The target is TusB, a sulfurtransferase complex subunit from Methanothermobacter: MGSVGFLVTKSPSELSFKTFLDLLDIWCEEYLKVYLISNGIYAAMEGNRYSHTIREISRTGNVFARKEDLMARGITREMLIDGVEVLEGLDRVVVDIMENLDMVFTF

The starting binder is a nanobody: EVQLVESGGGLVQPGRSLTLSCAASGFTFSRAVMGWYRQAPGKQRELVAAIILEFTYYADSVKGRFTISRDNAKNSIYLQMNSLRPEDTALYYCAARLRGARNWAYWGQGTQVTVSS

The two are predicted to dock like this:
């Protein structure tokens, strides 16, 4: 079983977000890591159209939202889908992308 | 076929500057994750800097001194190295992770940087 990473910078309202969801479905049996940064953090908010999908992934602890992007938009932990992990900085993301993940997609 | 070709290395005195270049071909450059690694004699290869979309990363040992940049029109990345120190002496490699590719990052042959008085 390999690992597949998704770096998502686009919000749920953007066209490329649907491509991200399609790829999630294709690779759903792999170990998934989803990094939500920039406008991608809106996918981590409770009540968005795709909250159910994100919640299912996050139960394994594989969905991250970047703290700096949340703070810039005034988003608090209480507004997030349960199970989304808040990540400080980008160091862990870069190391995973360059060294640890078997496959990487960016949006 | 994927090719990464580094250039710009050399022998320089401490405190001086160098710019490394990496020319890439054989893949969709704008979608790749690119970076610079270095390996000093007797040490493991270490990530120095990376560029992912609009985001950059630097190892603590080079922050404030090195700058990575990308030119999509020339299919190239660069590493501007300022205030060079003897401990920056290493073979510097360009590396790429292709979007959606399974397997290891692709590597260039390396360009030697030697910082010595």

The site has two parts. A helical patch around target Val94, Ile97 and Met98 takes binder Val33 from CDR1, Ile52 and Tyr57 from CDR2, and framework Tyr37 and Leu47. Beside it, CDR3 runs along target Asp102 to Thr106, mostly a strand, making backbone hydrogen bonds, while binder Arg102 forms a salt bridge with target Glu30.

Every structure and binding effect here is computed, not measured. Numbering is sequential along each chain, with no antibody scheme. Each candidate is built on the incumbent, the best binder so far.

## Candidate 1: three CDR2 positions

Leu53→His + Phe55→Leu + Tyr57→Ala changes a residue that only grazes the target and two rings: Phe55 rests on target Ile37 and Leu90, and Tyr57 on target Asp91 and Val94. The thing to know about this set is that it greatly weakens the predicted interaction. No reliable pose emerges. Losing the Tyr57 ring may uncover the helix, but the replacements aren't tested separately here.

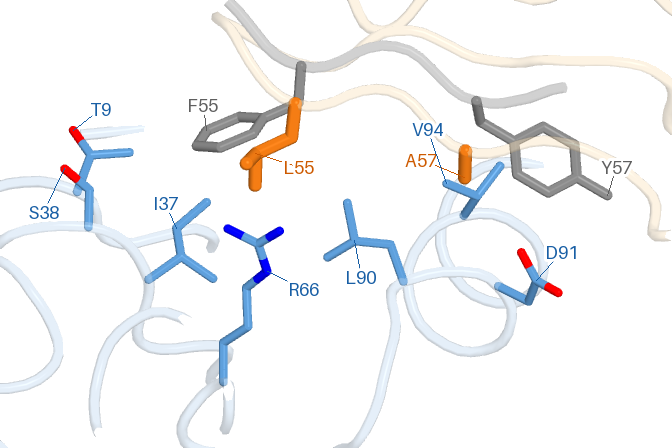
Phe55→Leu + Tyr57→Ala near target Ile37, Leu90, Asp91 and Val94, with old side chains gray, new ones orange and target residues blue. Here and below, any dashes link polar atoms that lie close in one sampled model; the text follows the consensus of the predictions, so the two can differ.

## Candidate 2: an isomer at 52

Ile52→Leu moves a branch point in a side chain lying against target Val94 and Ile97. Basically, it pushes predicted binding sharply downward, and the binder can no longer be placed with confidence. Size and hydrophobicity hardly change, so shape is probably what this spot selects for.

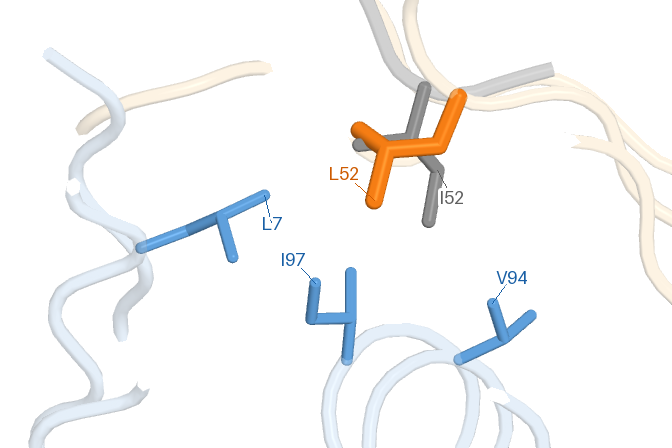
Ile52→Leu beside target Leu7, Val94 and Ile97.

## Candidate 3: glycine at 103

Asn103→Gly strips the side chain from a CDR3 residue whose backbone hydrogen-bonds to that of target Asp102. For this variant, the computed affinity holds steady, and the start remains the incumbent. The bond survives, as makes sense for a contact that needs no side chain.

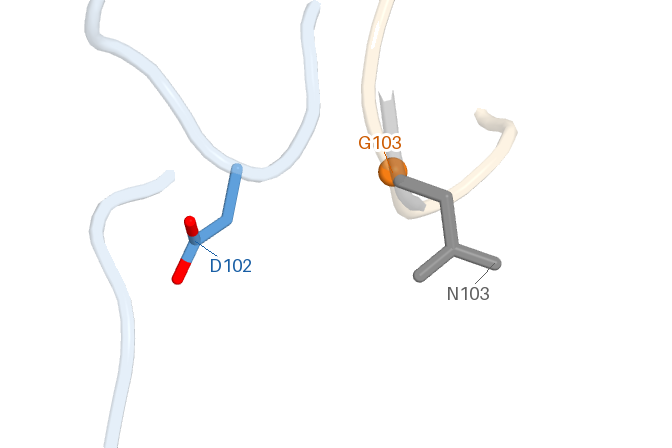
Asn103→Gly beside target Asp102.

## Candidate 4: two loops together

In Leu53→Val + Phe55→Tyr + Gly100→Arg + Arg102→Asp, the CDR2 changes come with two in CDR3, where Gly100 pairs backbones with target Val104, and Arg102 contacts target Glu30 and Met103. The thing to know is that this weakens the modelled interaction.

The pose shifts. Tyr55 gains hydrogen bonds to target Leu90 and Asp91, but the other new residues make no stable contact. Putting an acid where target Glu30 had a positive partner plausibly contributes.

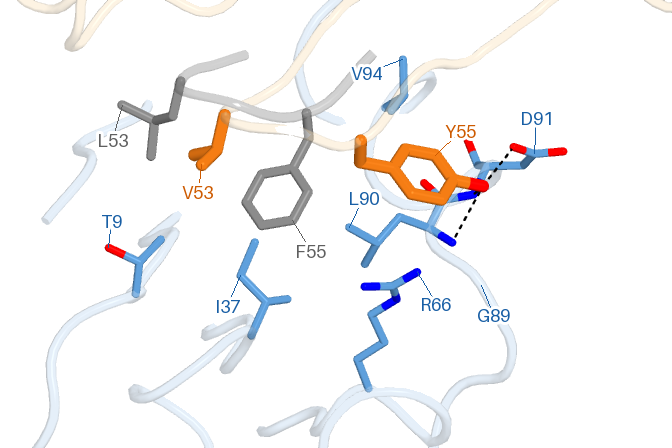
Phe55→Tyr + Leu53→Val near target Thr9, Ile37, Leu90 and Asp91.

## Candidate 5: leucine at 99

Arg99→Leu replaces a CDR3 arginine that leans on target Phe105 and hydrogen-bonds to the backbone of target Thr106. Basically, it pushes predicted binding upward, giving a new incumbent.

Leu99 settles against target Val104 and Thr106, suggesting that this face of the strand suits a compact hydrophobe. Elsewhere, binder Tyr57 reaches target Val95 and binder Lys63 forms a salt bridge with target Asp91, although binder Asp60 also approaches that acid.

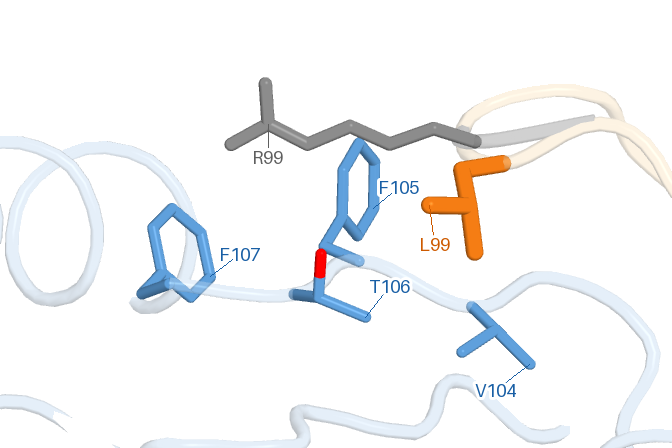
Arg99→Leu beside target Val104, Phe105 and Thr106.

## Candidate 6: all three CDRs

Gly35→Ala + Leu53→Glu + Arg97→Gly + Arg102→Phe alters two marginal contacts and two CDR3 arginines. Arg97 hydrogen-bonds to the target backbone at Ile97, Leu101 and Asp102, while Arg102 now pairs with target Glu30 and Asp102. For this variant, the predicted affinity declines steeply, with no trustworthy pose. Removing two positive charges and adding a negative one probably suits this acidic site poorly.

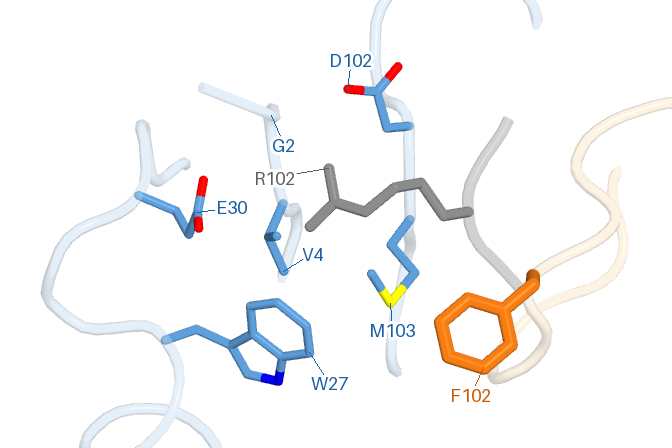
Arg102→Phe near target Trp27, Glu30, Asp102 and Met103.

## Candidate 7: leucine at 55

Phe55→Leu, now alone, removes the ring lying on target Ile37 and Leu90. The thing to know is that it leaves the predicted interaction essentially alone, so it isn't kept. Leucine holds both contacts, and binder Ala50 picks up target Met98. The ring looks dispensable, which points suspicion in candidate 1 toward the other replacements.

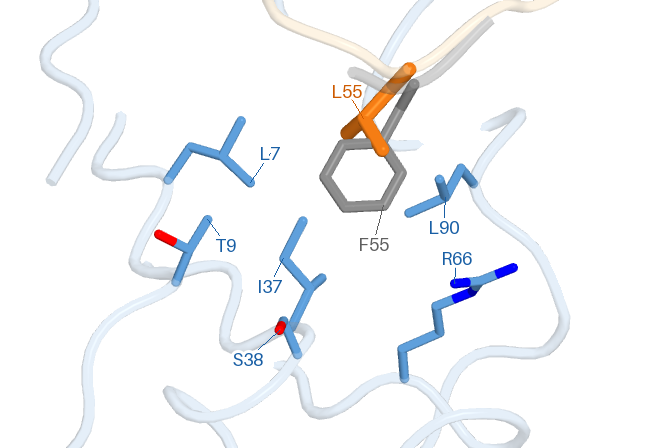
Phe55→Leu beside target Ile37 and Leu90.

## Candidate 8: positions 50, 100 and 102

Ala50→Gly + Gly100→Tyr + Arg102→Ile changes a CDR2 residue brushing target Val94 and Met98, the strand-pairing glycine and the salt-bridging arginine. Basically, it pushes computed binding far downward.

Tyr100 keeps the backbone bond and adds contacts with target Phe105 and Thr106. Ile102 still touches target Met103 but cannot form salt bridges, a loss that may outweigh the added packing.

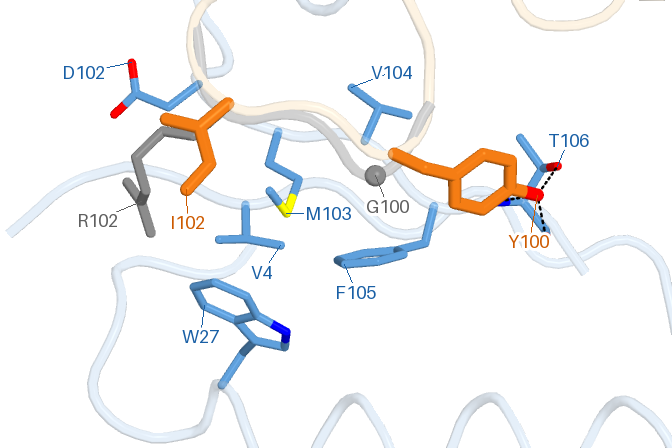
Arg102→Ile + Gly100→Tyr along target Asp102 to Thr106.

## Candidate 9: larger side chains

Gly35→Ser + Ala50→Leu + Leu99→Phe enlarges two residues that skim target Met98, plus the leucine on target Val104 and Thr106. For this variant, the modelled affinity holds steady, and the incumbent stays.

Phe99 spreads over target Phe105 to Phe107 and Leu50 meets target Val94, while Ser35 has no lasting contact. However, binder Tyr37 lets go of target Glu99, and binder Val33 of target Met98. The gains and losses may simply cancel.

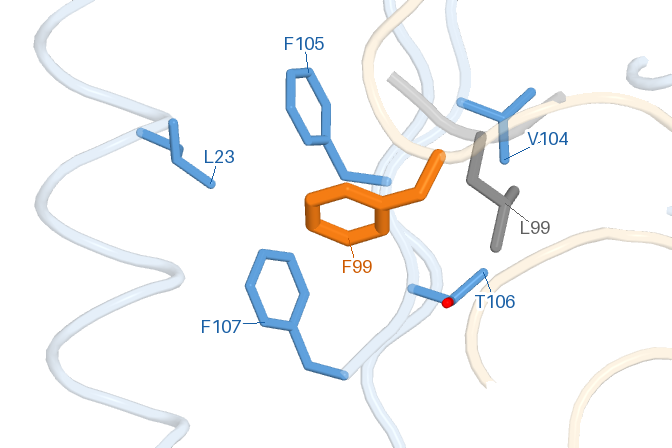
Leu99→Phe near target Val104, Phe105, Thr106 and Phe107.

## Candidate 10: mostly CDR3

Glu54→Asp + Gly100→Ala + Arg102→Asn + Asn103→Arg changes a CDR2 residue with no stable contact and three that line target Asp102 to Val104. The thing to know about this combination is that it weakens the predicted interaction.

Ala100 keeps its backbone bond and touches target Phe105, but Asn102 retains only target Met103, and Arg103 disengages. An arginine one position along apparently cannot stand in for the lost salt bridges.

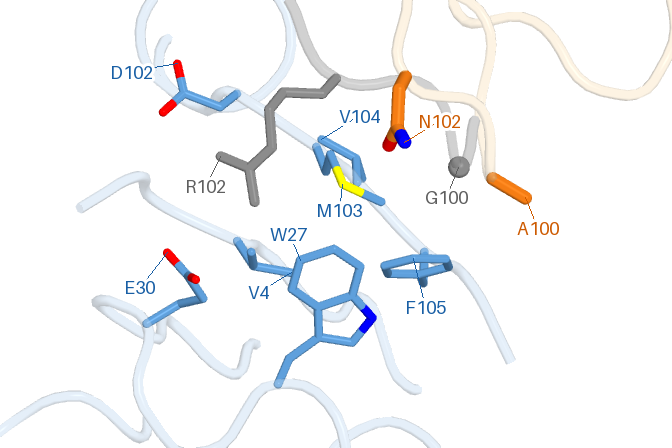
Arg102→Asn + Gly100→Ala near target Glu30 and Asp102 to Phe105.

## Candidate 11: lysine at 97

Arg97→Lys keeps the charge on the residue that bonds to the target backbone at Ile97, Leu101 and Asp102. Basically, predicted binding goes nowhere, and the incumbent stands. Lysine drops the bond to target Asp102, keeps the others and lies against target Met98. Either long cation seems able to serve the carbonyls at the helix end.

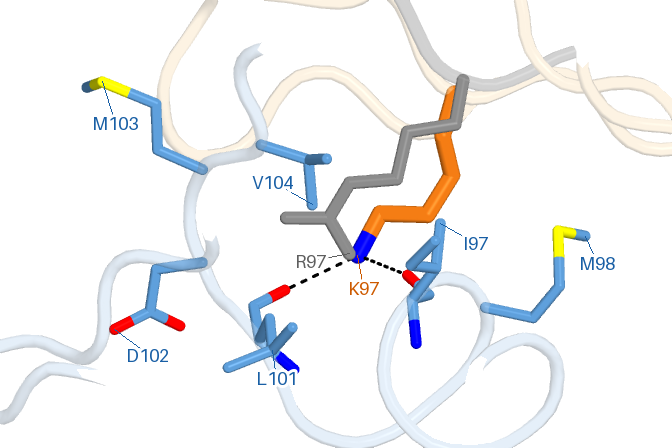
Arg97→Lys beside target Ile97, Met98, Leu101 and Asp102.

## Candidate 12: positions 55, 101 and 103

Phe55→Leu + Ala101→Gln + Asn103→Gly revisits the contacts with target Ile37, Leu90 and Asp102, and changes a CDR3 alanine that just reaches target Asp102 and Met103. For this variant, the expected affinity holds steady, so nothing carries forward.

Leu55 keeps target Ile37, Gly103 keeps its backbone bond and Gln101 stays peripheral. Several contacts go, including binder Lys63's salt bridge, so they are probably not essential.

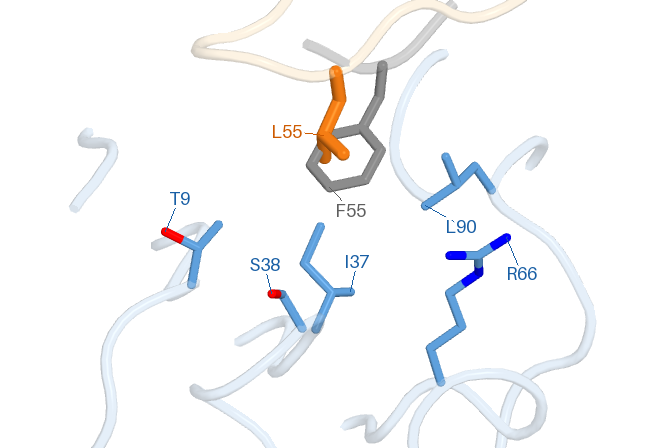
Phe55→Leu near target Thr9, Ile37 and Leu90.

## Candidate 13: glycine at 97

Arg97→Gly deletes the side chain that bonds to the target backbone at the helix end. The thing to know is that it weakens the computed interaction. Gly97 makes no consistent contact, although binder Ala50 gains target Met98. Since lysine is tolerated, the position likely needs reach and a charged hydrogen-bond donor more than arginine specifically.

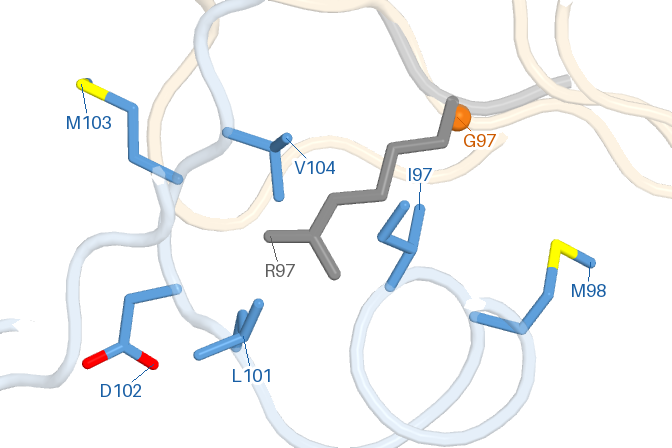
Arg97→Gly beside target Ile97, Leu101 and Asp102.

## Candidate 14: rings and an amide

Phe55→His + Tyr57→Phe + Arg97→Gln + Gly100→Tyr spans the site, from the CDR2 rings on target Ile37, Leu90 and the helix to CDR3's bonds with the target backbone. Basically, it pushes predicted binding a long way downward. There is no dependable pose, so contacts can't tell us which replacement is responsible.

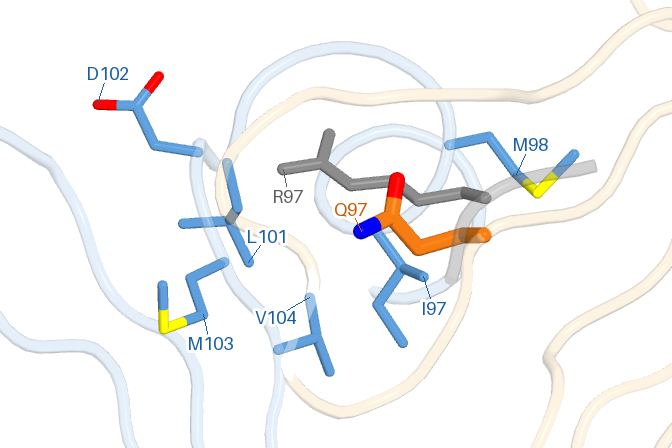
Arg97→Gln near target Ile97, Met98, Leu101 and Asp102.

## Candidate 15: bulk and lysines

Val33→Ile + Ile52→Tyr + Arg102→Lys + Asn103→Lys enlarges two residues touching target Ile97 and replaces two that engage target Asp102. For this variant, the computed affinity declines sharply.

Ile33 keeps valine's contacts, but Tyr52 leaves the helix for target Leu7 and Thr106. Lys102 touches target Met103 without forming salt bridges, and Lys103 loses contact. Either region could account for the drop.

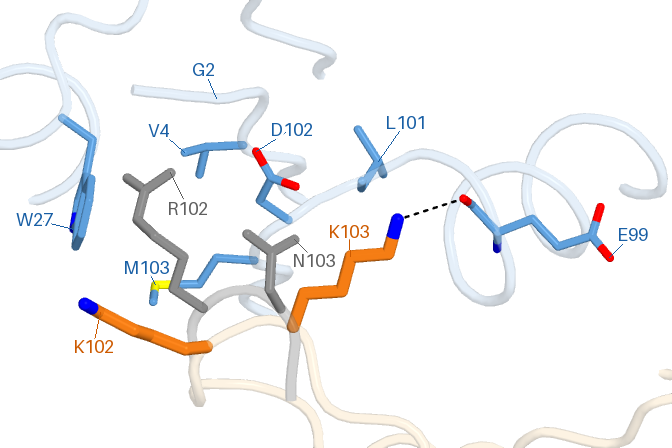
Arg102→Lys + Asn103→Lys near target Trp27, Asp102 and Met103.

## Candidate 16: redistributing bulk

Next is Val33→Ala + Phe55→Leu + Tyr57→Trp + Ala101→Tyr. Val33 sits on target Ile97 and Met98, Phe55 on target Ile37 and Leu90, and Tyr57 on target Asp91, Val94 and Val95, while Ala101 is peripheral. The thing to know is that this strengthens the predicted interaction, and all four replacements enter the incumbent.

Trp57 covers target Leu90, Asp91 and Val94 and hydrogen-bonds to that aspartate. Leu55 holds target Ile37, and Ala33 and Tyr101 make only glancing contact. The broad indole with its NH donor is a plausible cause, but no candidate isolates it.

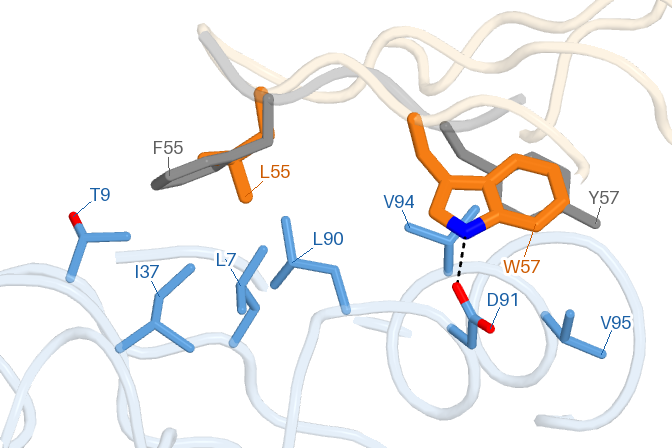
Tyr57→Trp + Phe55→Leu near target Ile37, Leu90, Asp91 and Val94.

## Candidate 17: smaller CDR3 side chains

Arg97→Lys + Asn103→Gly + Trp104→Gly changes two residues bonded to the target backbone and a tryptophan with no persistent target contact. Basically, it pushes modelled binding upward and becomes the incumbent.

Lys97 lies along target Ile97 and Met98 and bonds to the backbone of target Leu101. Gly103 keeps its bond, and Gly104 stays uninvolved. The contacts don't explain the gain. The first two replacements are neutral alone in earlier backgrounds, so Trp104→Gly or the combination may help the loop settle.

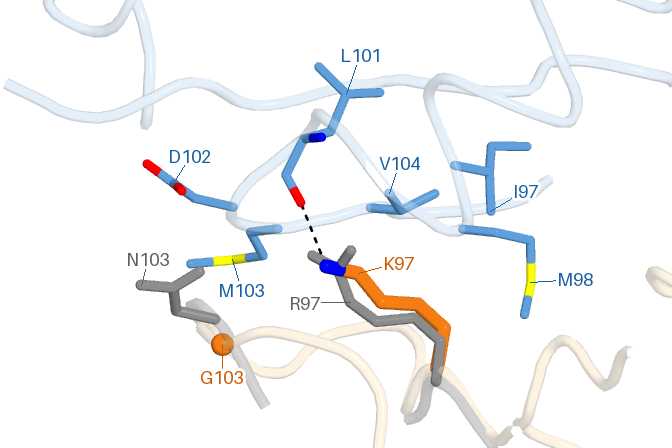
Arg97→Lys + Asn103→Gly near target Ile97, Met98, Leu101 and Asp102.

## Candidate 18: added aromatics

Ile52→Tyr + Gly100→Trp + Gly103→Asn + Ala105→Tyr replaces the isoleucine on target Val94 and Ile97, both backbone-pairing glycines, and a CDR3 alanine grazing target Met98. For this variant, the predicted affinity declines, and the incumbent stays.

Tyr105 engages target Met98, and Tyr52 gives up target Val94 while bonding to target Thr106. Trp100 and Asn103 lose their backbone bonds, which probably costs more than the new contacts return.

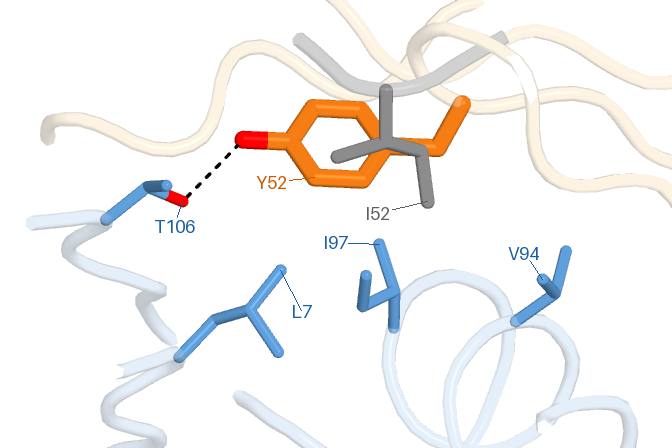
Ile52→Tyr near target Leu7, Val94, Ile97 and Thr106.

## The resulting design

The best design overall is candidate 17: EVQLVESGGGLVQPGRSLTLSCAASGFTFSRAAMGWYRQAPGKQRELVAAIILELTWYADSVKGRFTISRDNAKNSIYLQMNSLRPEDTALYYCAAKLLGYRGGAYWGQGTQVTVSS

It carries Val33→Ala + Phe55→Leu + Tyr57→Trp + Arg97→Lys + Arg99→Leu + Ala101→Tyr + Asn103→Gly + Trp104→Gly. It is predicted to bind far better than the start, with a confidently modelled interface.

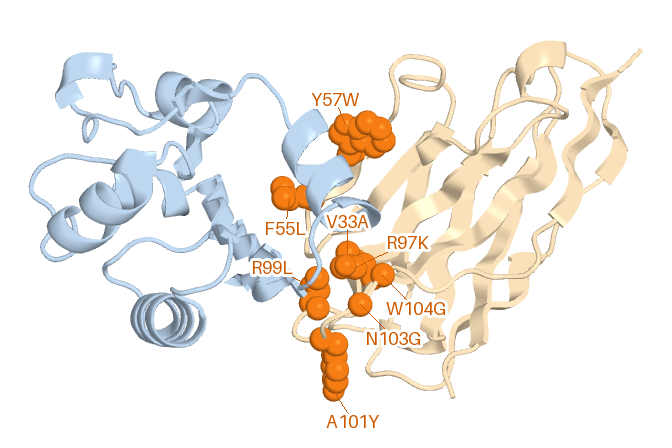
The final complex, with the target pale blue, the binder pale orange and side chains that differ from the start as orange spheres.

On the helical side, the predictions favor well-fitted hydrophobic residues: Ile52 on target Val94 and Ile97, leucine or phenylalanine at 55 on target Ile37, and an aromatic at 57, where tryptophan also bonds to target Asp91. Binder Tyr37 bonds to target Glu99, and position 97 wants lysine or arginine to reach the backbone at the helix end.

Along the strand, they favor a hydrophobe at binder 99, intact backbone pairing at 100 and 103, and Arg102 against target Glu30 and Asp102. Every candidate replacing Gly100 or Arg102 fares worse, though neither is ever changed alone.

The clearest things to avoid, each predicted to hurt by itself, are leucine at 52 and glycine at 97. The combined replacements also argue against tyrosine at 52, long cations at 103, and extra packing that comes at the expense of the strand's backbone bonds or Arg102's salt bridges.